The target, ribosomal silencing factor RsfS from Spirochaetota: MSDAGTKQLVAEIARFITDHKGKDPVVIDVSEQAGWTDFFVVATVMSLGHLKGITRELWSFLKERNVEVFNRHKGVAGDGWELIDCGSIIIHLMSEELRDFYALEKLWHKGEKVDFLKVALEDKEPLV

The starting design, a 63-residue helical minibinder: SEEVEELREELEEFVASLRRRGISNSGIIKALLFRAYVLNITESPLFDEFLDIFNEIARRVSQ

Computed backbone of the complex, before any changes:
Amino acid sequence: MSDAGTKQLVAEIARFITDHKGKDPVVIDVSEQAGWTDFFVVATVMSLGHLKGITRELWSFLKERNVEVFNRHKGVAGDGWELIDCGSIIIHLMSEELRDFYALEKLWHKGEKVDFLKVALEDKEPLV
Amino acid sequence: SEEVEELREELEEFVASLRRRGISNSGIIKALLFRAYVLNITESPLFDEFLDIFNEIARRVSQ
């Protein structure tokens, strides 16, 4: 069972990706199936340059939150698929073609999709 | 079964060969997912067994 802090973090990551123009991020809770991680995030990037930009900004975002990236390296994968390993969270940033091709969401169909827009980020959000 | 044991042996040797080439842990995970694509594993009767073996390997390389 994933802990509440990790679920909040993965929701922040998915929102961050959305804010940086990543398309259609999906969060899958795989904690009952995988045994080595708790969440997958899969999102579409529009170009290699977009992939580079999101990846670098994600590294800074994660560093600010004291989240270790175990596979940090210079540059990004030239094939258009960046895997970012945060331990309990694995992030897949993929071109649309590769995302459709590998269909990681179908491989992990027994995982629960997380409605990350409903996960509370702060306790003090005012009513509108 | 014999098919599952053959699959496991093939995947373990594949991972071992990647290790000998110095492939990173994340590279190994991506390579296994590419292998799943090549095997057309979502249409295979060995789908669940592949995922079980994949998760065992991923757990090992993620430590």

The site on RsfS took in the loop from Gln33 to Trp36, strand residues Trp81, Leu83 and His92, loop residues Asn71, Ala77 and Asp79, and a helical stretch from Phe101 to Leu107 that ran on into Trp108, His109 and Lys110. Every structure and effect here was computed, with no experimental confirmation.

The first mutant, K30Y, replaced a lysine on binder helix 2. The starting design had no reliable placement on the target, so its residues had no contacts to assign. With the binder carrying K30Y, predicted affinity fell. The mutant could not be placed either, which left the loss unexplained.

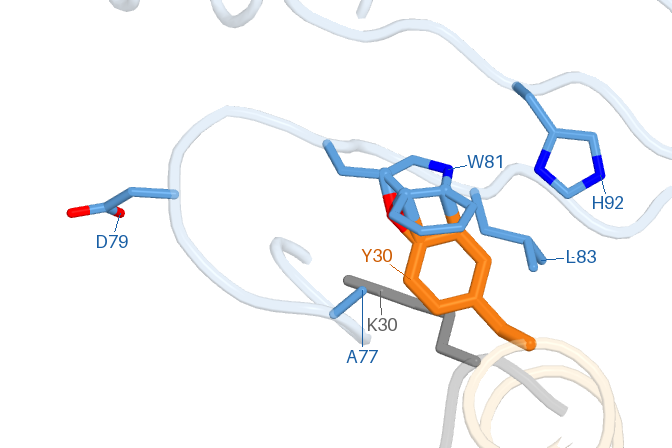
K30Y, with the old side chain gray, the new one orange, and target residues including Asp79, Trp81 and Leu83 blue. Dashes in these pictures mark polar contacts in a single prediction; the discussion ignores those that don't recur across predictions.

L33Q+N55F made a helix 2 leucine polar and a helix 3 asparagine aromatic. Modelled binding after these edits was reduced. No dependable pose emerged, and neither edit could be singled out.

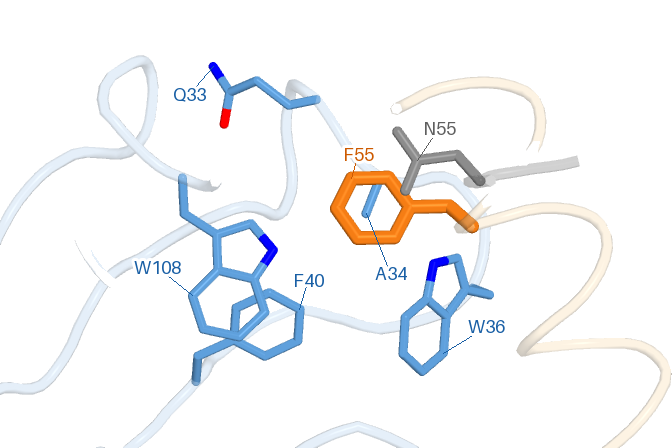
N55F with target residues Gln33, Ala34, Trp36, Phe40 and Trp108.

Y37F+F54R removed a hydroxyl on helix 2 and exchanged a ring for a positive charge on helix 3. This variant was expected to show weaker binding than the running best, still the starting design. Its placement was too uncertain to suggest why.

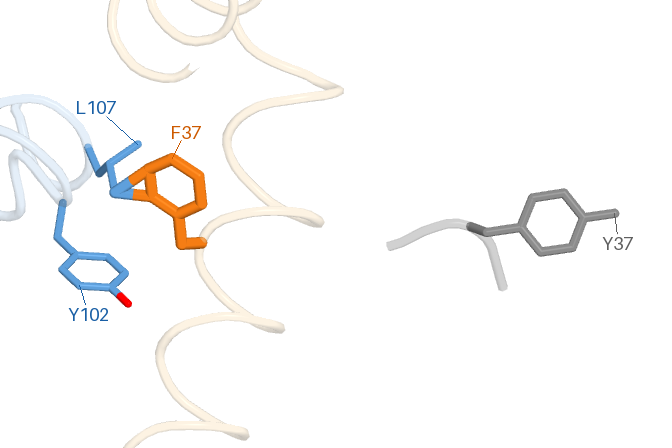
Y37F with target Tyr102 and Leu107, the old binder laid onto the new pose.

R21K swapped one basic residue for another on helix 1. Following this edit, the target was predicted to be bound about as well as before. The pose stayed unresolved, and the conservative swap was not kept.

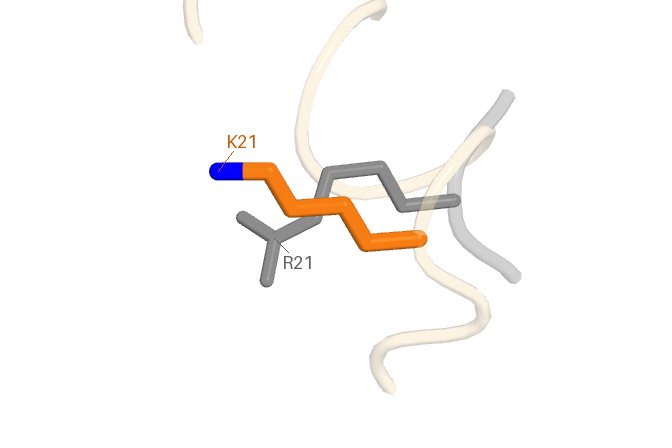
R21K, with no target residue close enough to draw.

L39W+S62T enlarged a helix 2 leucine and added a methyl group to a serine at the end of helix 3. With both in place, predicted affinity rose, and this became the running best. The binder now had a defined pose, with helices 2 and 3 facing RsfS. Its Thr62 rested against target Trp36, while its Trp39 found no consistent partner. The extra methyl may have helped cover the target's indole, but an indirect contribution from the new tryptophan could not be excluded.

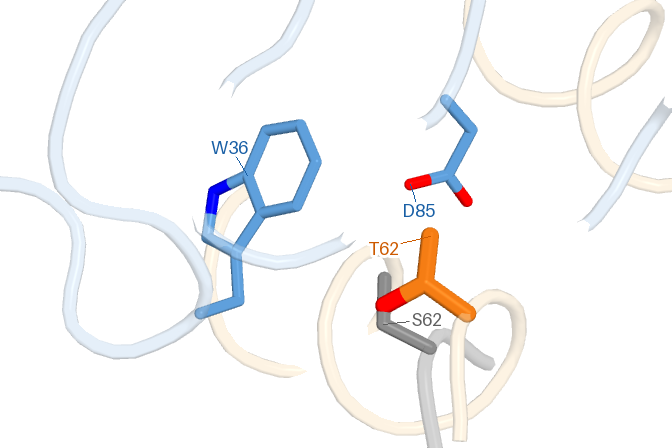
S62T with target Trp36 and Asp85.

On that background, Y37G+F47P removed two binder rings: Tyr37, which lay against target Phe101 and Tyr102, and Phe47, which met target Leu107 and His109. Computed binding was reduced. The glycine only grazed Tyr102 and the proline held no lasting contact. Some contacts formed elsewhere, but binder Ile29, Leu33 and Thr42 each lost one. Lost aromatic surface was a plausible cause, as was putting two poor helix formers into helices.

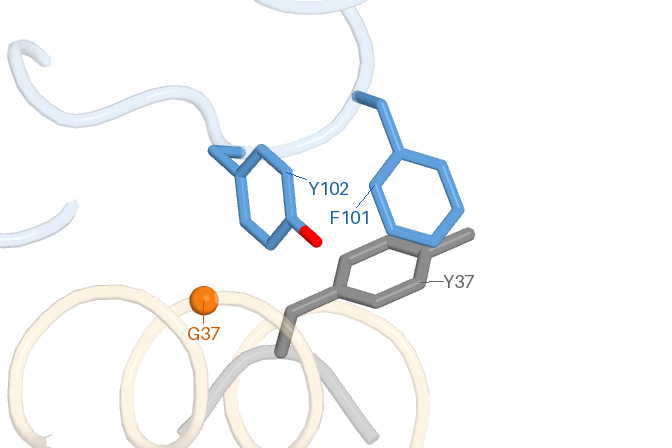
Y37G with target Phe101 and Tyr102.

S26N lengthened a helix 2 serine that touched target Asn71. The variant was predicted to bind more weakly than the running best. The asparagine hydrogen-bonded to Asn71 and the backbone of target Leu83, but binder Ile29 came off target Trp36 and binder Lys30 came off Leu83. The new polar bonds apparently did not repay the lost packing.

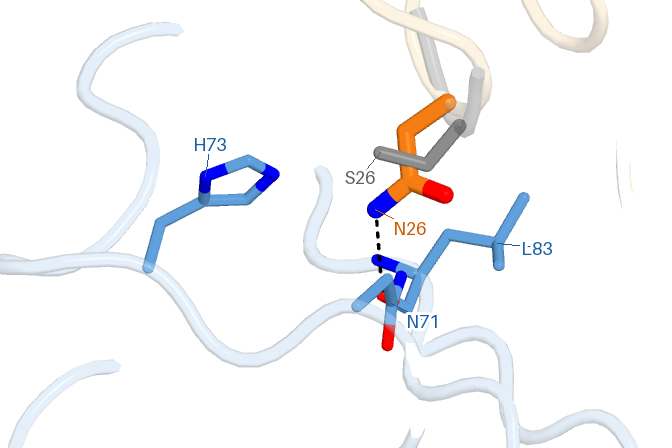
S26N with target Asn71, His73 and Leu83.

N55F came next, this time alone. Binder Asn55 sat against target Ala34 and Trp36, hydrogen-bonding to that tryptophan and to the backbone of target Gln33. Following the edit, the target was expected to be bound far worse, and the binder lost its defined placement. Phenylalanine could make neither hydrogen bond and was probably too bulky so close to the loop.

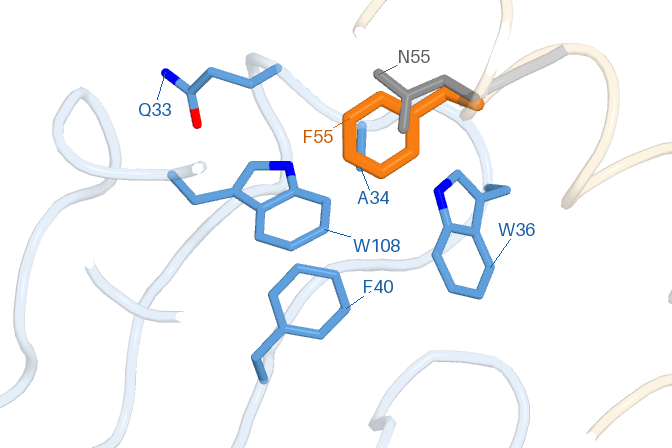
N55F laid onto the earlier design's pose, with target residues including Gln33, Ala34 and Trp36.

T42Q altered the loop between binder helices 2 and 3, where the threonine leaned on target Lys106 and Leu107. With glutamine there, predicted affinity fell. There was no trustworthy pose to inspect, but a compact, branched side chain may have fitted this spot better than a long, flexible amide.

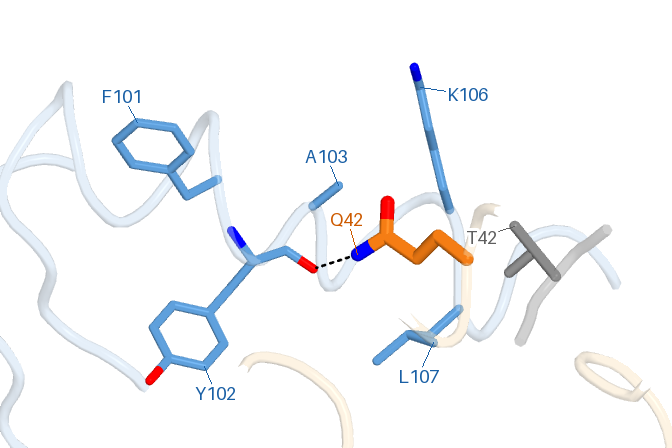
T42Q with target residues including Ala103, Lys106 and Leu107.

K30E reversed the charge of binder Lys30, which formed a salt bridge with target Asp79, hydrogen-bonded to the backbone of target Trp81, and lay along that residue and target Leu83. Modelled binding was sharply reduced, and the pose became uncertain. A carboxylate would presumably repel Asp79, and it could not replace the lysine as a hydrogen-bond donor.

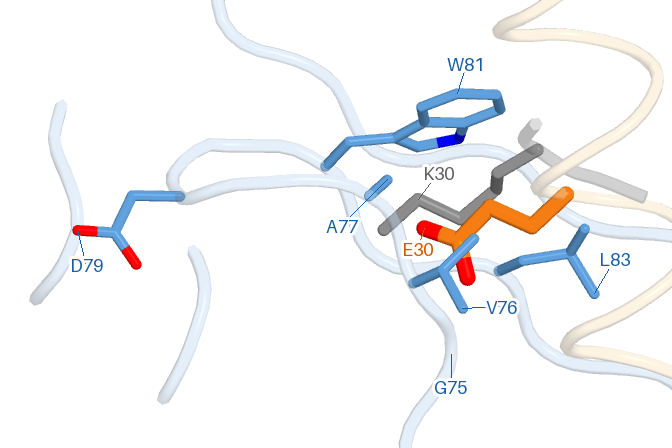
K30E with target residues including Asp79, Trp81 and Leu83.

K30W+F34M replaced the same lysine together with binder Phe34, one turn along, which touched target Tyr102. The variant was expected to show much weaker binding than the running best. It could not be reliably placed. Giving up the salt bridge for a bulky indole was a likely cost, though the missing phenyl ring may also have mattered.

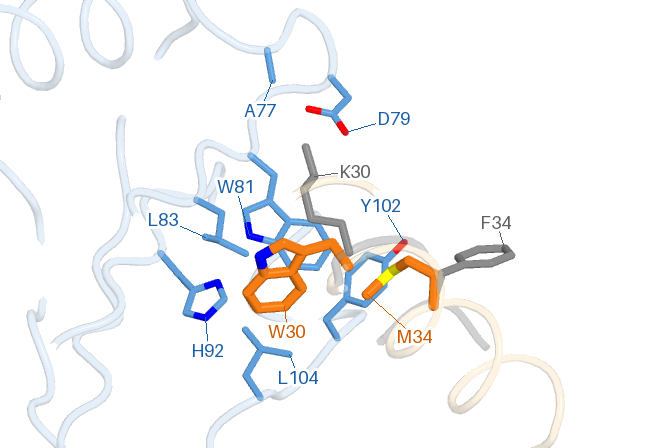
K30W+F34M laid onto the earlier design's pose, with target residues including Asp79, Trp81 and Tyr102.

A58Y put a ring on helix 3 where an alanine methyl met target Trp36. Following this edit, the target was predicted to be bound far worse. No settled pose remained, which suggested that a broad, rigid side chain could not be accommodated beside the indole.

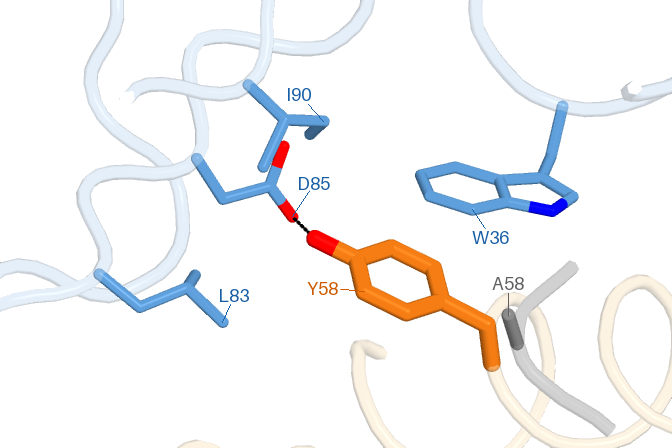
A58Y with target Trp36, Leu83, Asp85 and Ile90.

F54Y+A58P changed that alanine again and added a hydroxyl to binder Phe54, which contacted target Trp36 and Trp108. With this pair, predicted affinity fell steeply, and the binder had no clear position. Proline may have distorted helix 3, or the hydroxyl may have been buried without a partner; the two effects could not be separated.

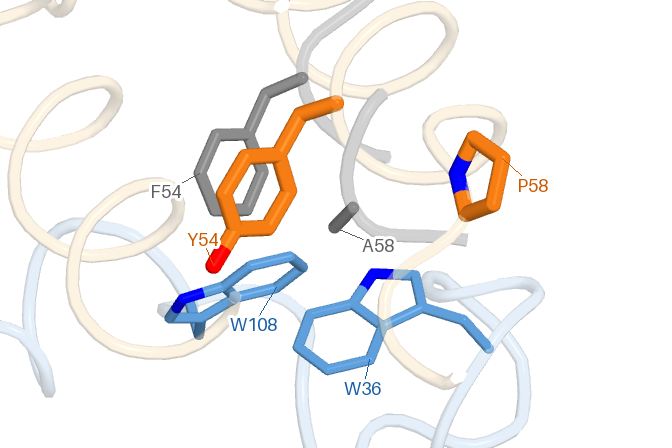
F54Y+A58P with target Trp36 and Trp108.

A58M gave the alanine facing target Trp36 a long, unbranched replacement. Computed binding was greatly improved, and the edit joined L39W+S62T in the running best. Binder Met58 lay against Trp36, while binder Thr62 no longer did. Methionine probably covered more of the indole than alanine had, and could bend into a space that tyrosine could not.

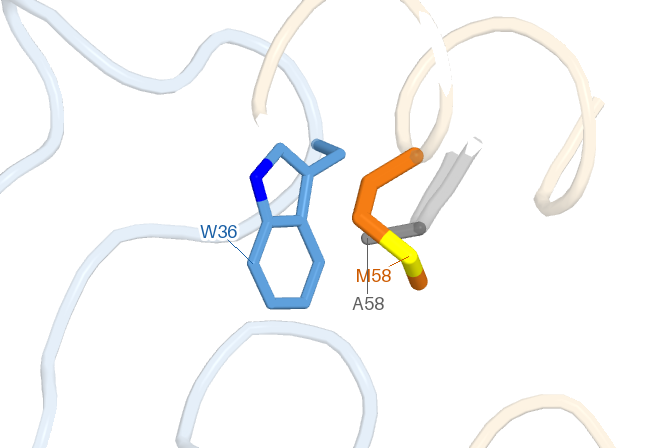
A58M with target Trp36.

I28D+K30Y changed binder Ile28, which had no regular target contact, and the lysine paired with target Asp79. The variant was predicted to bind much more weakly than the new running best. The pose shifted: the new aspartate hydrogen-bonded to target His73, and the tyrosine lodged among target Trp36, Phe40, Leu83 and Ile90, with a hydrogen bond to target His92. Binder Phe34 gained partners, but binder Ser26 and Ile29 lost theirs. The new contacts seemingly could not make up for the salt bridge and the original seating of helix 2.

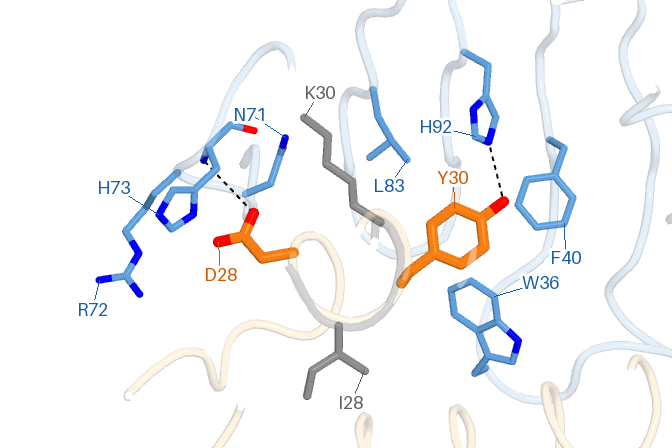
I28D+K30Y with target residues including Trp36, His73 and His92, the old binder laid onto the new pose.

M58H+R59N replaced two helix 3 neighbours that both touched target Trp36. The arginine also met target Gly35 and hydrogen-bonded to the backbone of target Ala34. Following these edits, the target was expected to be bound far worse, and no credible pose was found. Histidine was likely too polar and rigid to stand in for methionine, and asparagine too short to reach the loop, though either change might have dominated.

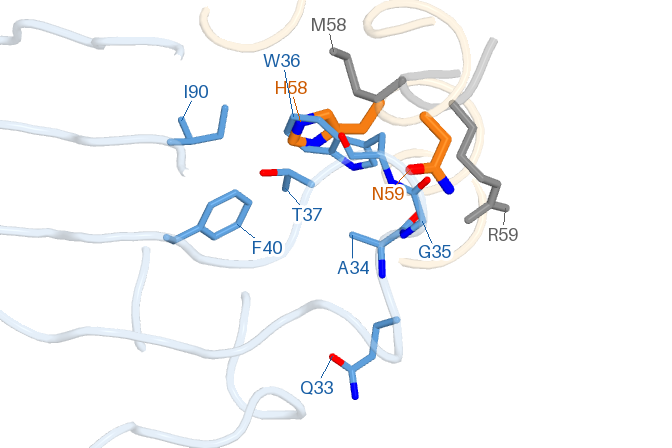
M58H+R59N laid onto the earlier design's pose, with target residues including Ala34, Gly35 and Trp36.

K30Y+A31F put rings in place of the salt-bridging lysine and binder Ala31, which had no persistent target contact. With the binder carrying both, predicted affinity fell. Both rings reached target Val76, the tyrosine stayed against target Trp81 and Leu83, and binder Ser26 gained a hydrogen bond to target Asp85. Added packing again appeared a poor trade for the lysine's polar bonds.

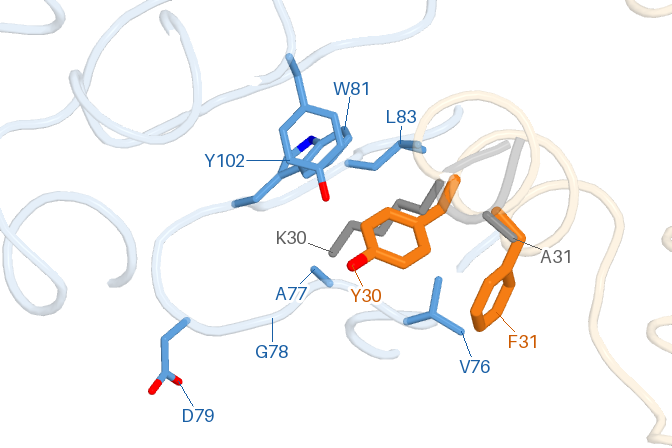
K30Y+A31F with target residues including Val76, Asp79, Trp81 and Leu83.

A36V+F47H changed two binder residues that touched target Leu107, the phenylalanine also meeting target His109. Modelled binding was reduced. Yet those contacts survived, the new histidine hydrogen-bonded to the Leu107 backbone, and binder Asp48 gained a hydrogen bond to His109. The contacts did not explain the loss; crowding by valine or the cost of desolvating histidine were possibilities.

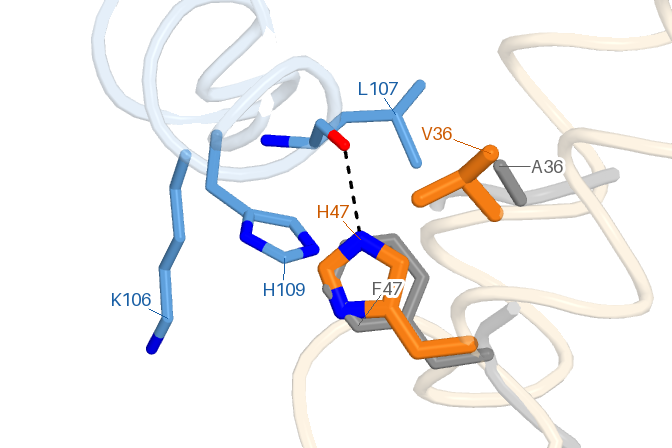
A36V+F47H with target Lys106, Leu107 and His109.

T42N+M58K replaced the loop threonine beside target Lys106 and Leu107 and the methionine on target Trp36. The variant was expected to show much weaker binding than the running best, and its placement was unresolved. Lysine is flexible like methionine, but its charge may have been costly to bury. The loop edit could also have contributed, since another amide had fared poorly there.

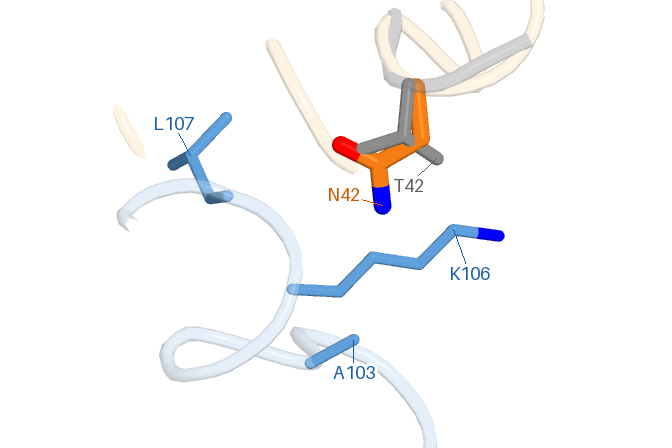
T42N laid onto the earlier design's pose, with target Ala103, Lys106 and Leu107.

The best design overall was L39W+A58M+S62T, with a well-defined modelled interface and far better predicted binding than the start: SEEVEELREELEEFVASLRRRGISNSGIIKALLFRAYVWNITESPLFDEFLDIFNEIMRRVTQ

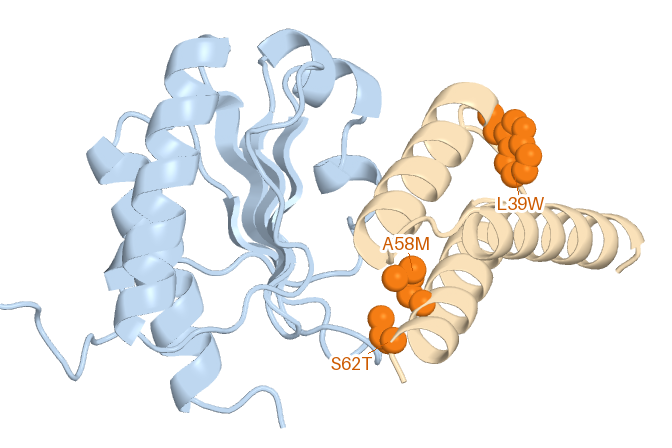
The final complex, with the target pale blue, the binder pale orange, and side chains that differ from the start as orange spheres.

The predictions favored a binder that surrounded target Trp36. That meant a flexible, nonpolar methionine at binder position 58, the one gain traced to a single edit, alongside binder Ile29 and Phe54, with Asn55 and Arg59 hydrogen-bonding to the backbone of the target loop. They also favored lysine at binder position 30, pairing with target Asp79 while lying along target Trp81 and Leu83. Across the rest of the site, binder rings at 34 and 37 covered target Tyr102, the latter also Phe101; binder Ala36, Thr42, Phe47 and Leu51 enclosed target Leu107; and binder Glu43 and Asp48 paired with target Lys106 and Lys110.

The predictions disfavored an acid or a ring at binder position 30, phenylalanine at 55, tyrosine at 58, and longer amides at 26 and 42. Polar residues at 58, and glycine or proline within the contact helices, also looked unfavorable, though they appeared only in paired edits. Extra hydrogen bonds were no sign of better predicted binding, particularly when they came at the expense of existing packing or the salt bridge to target Asp79.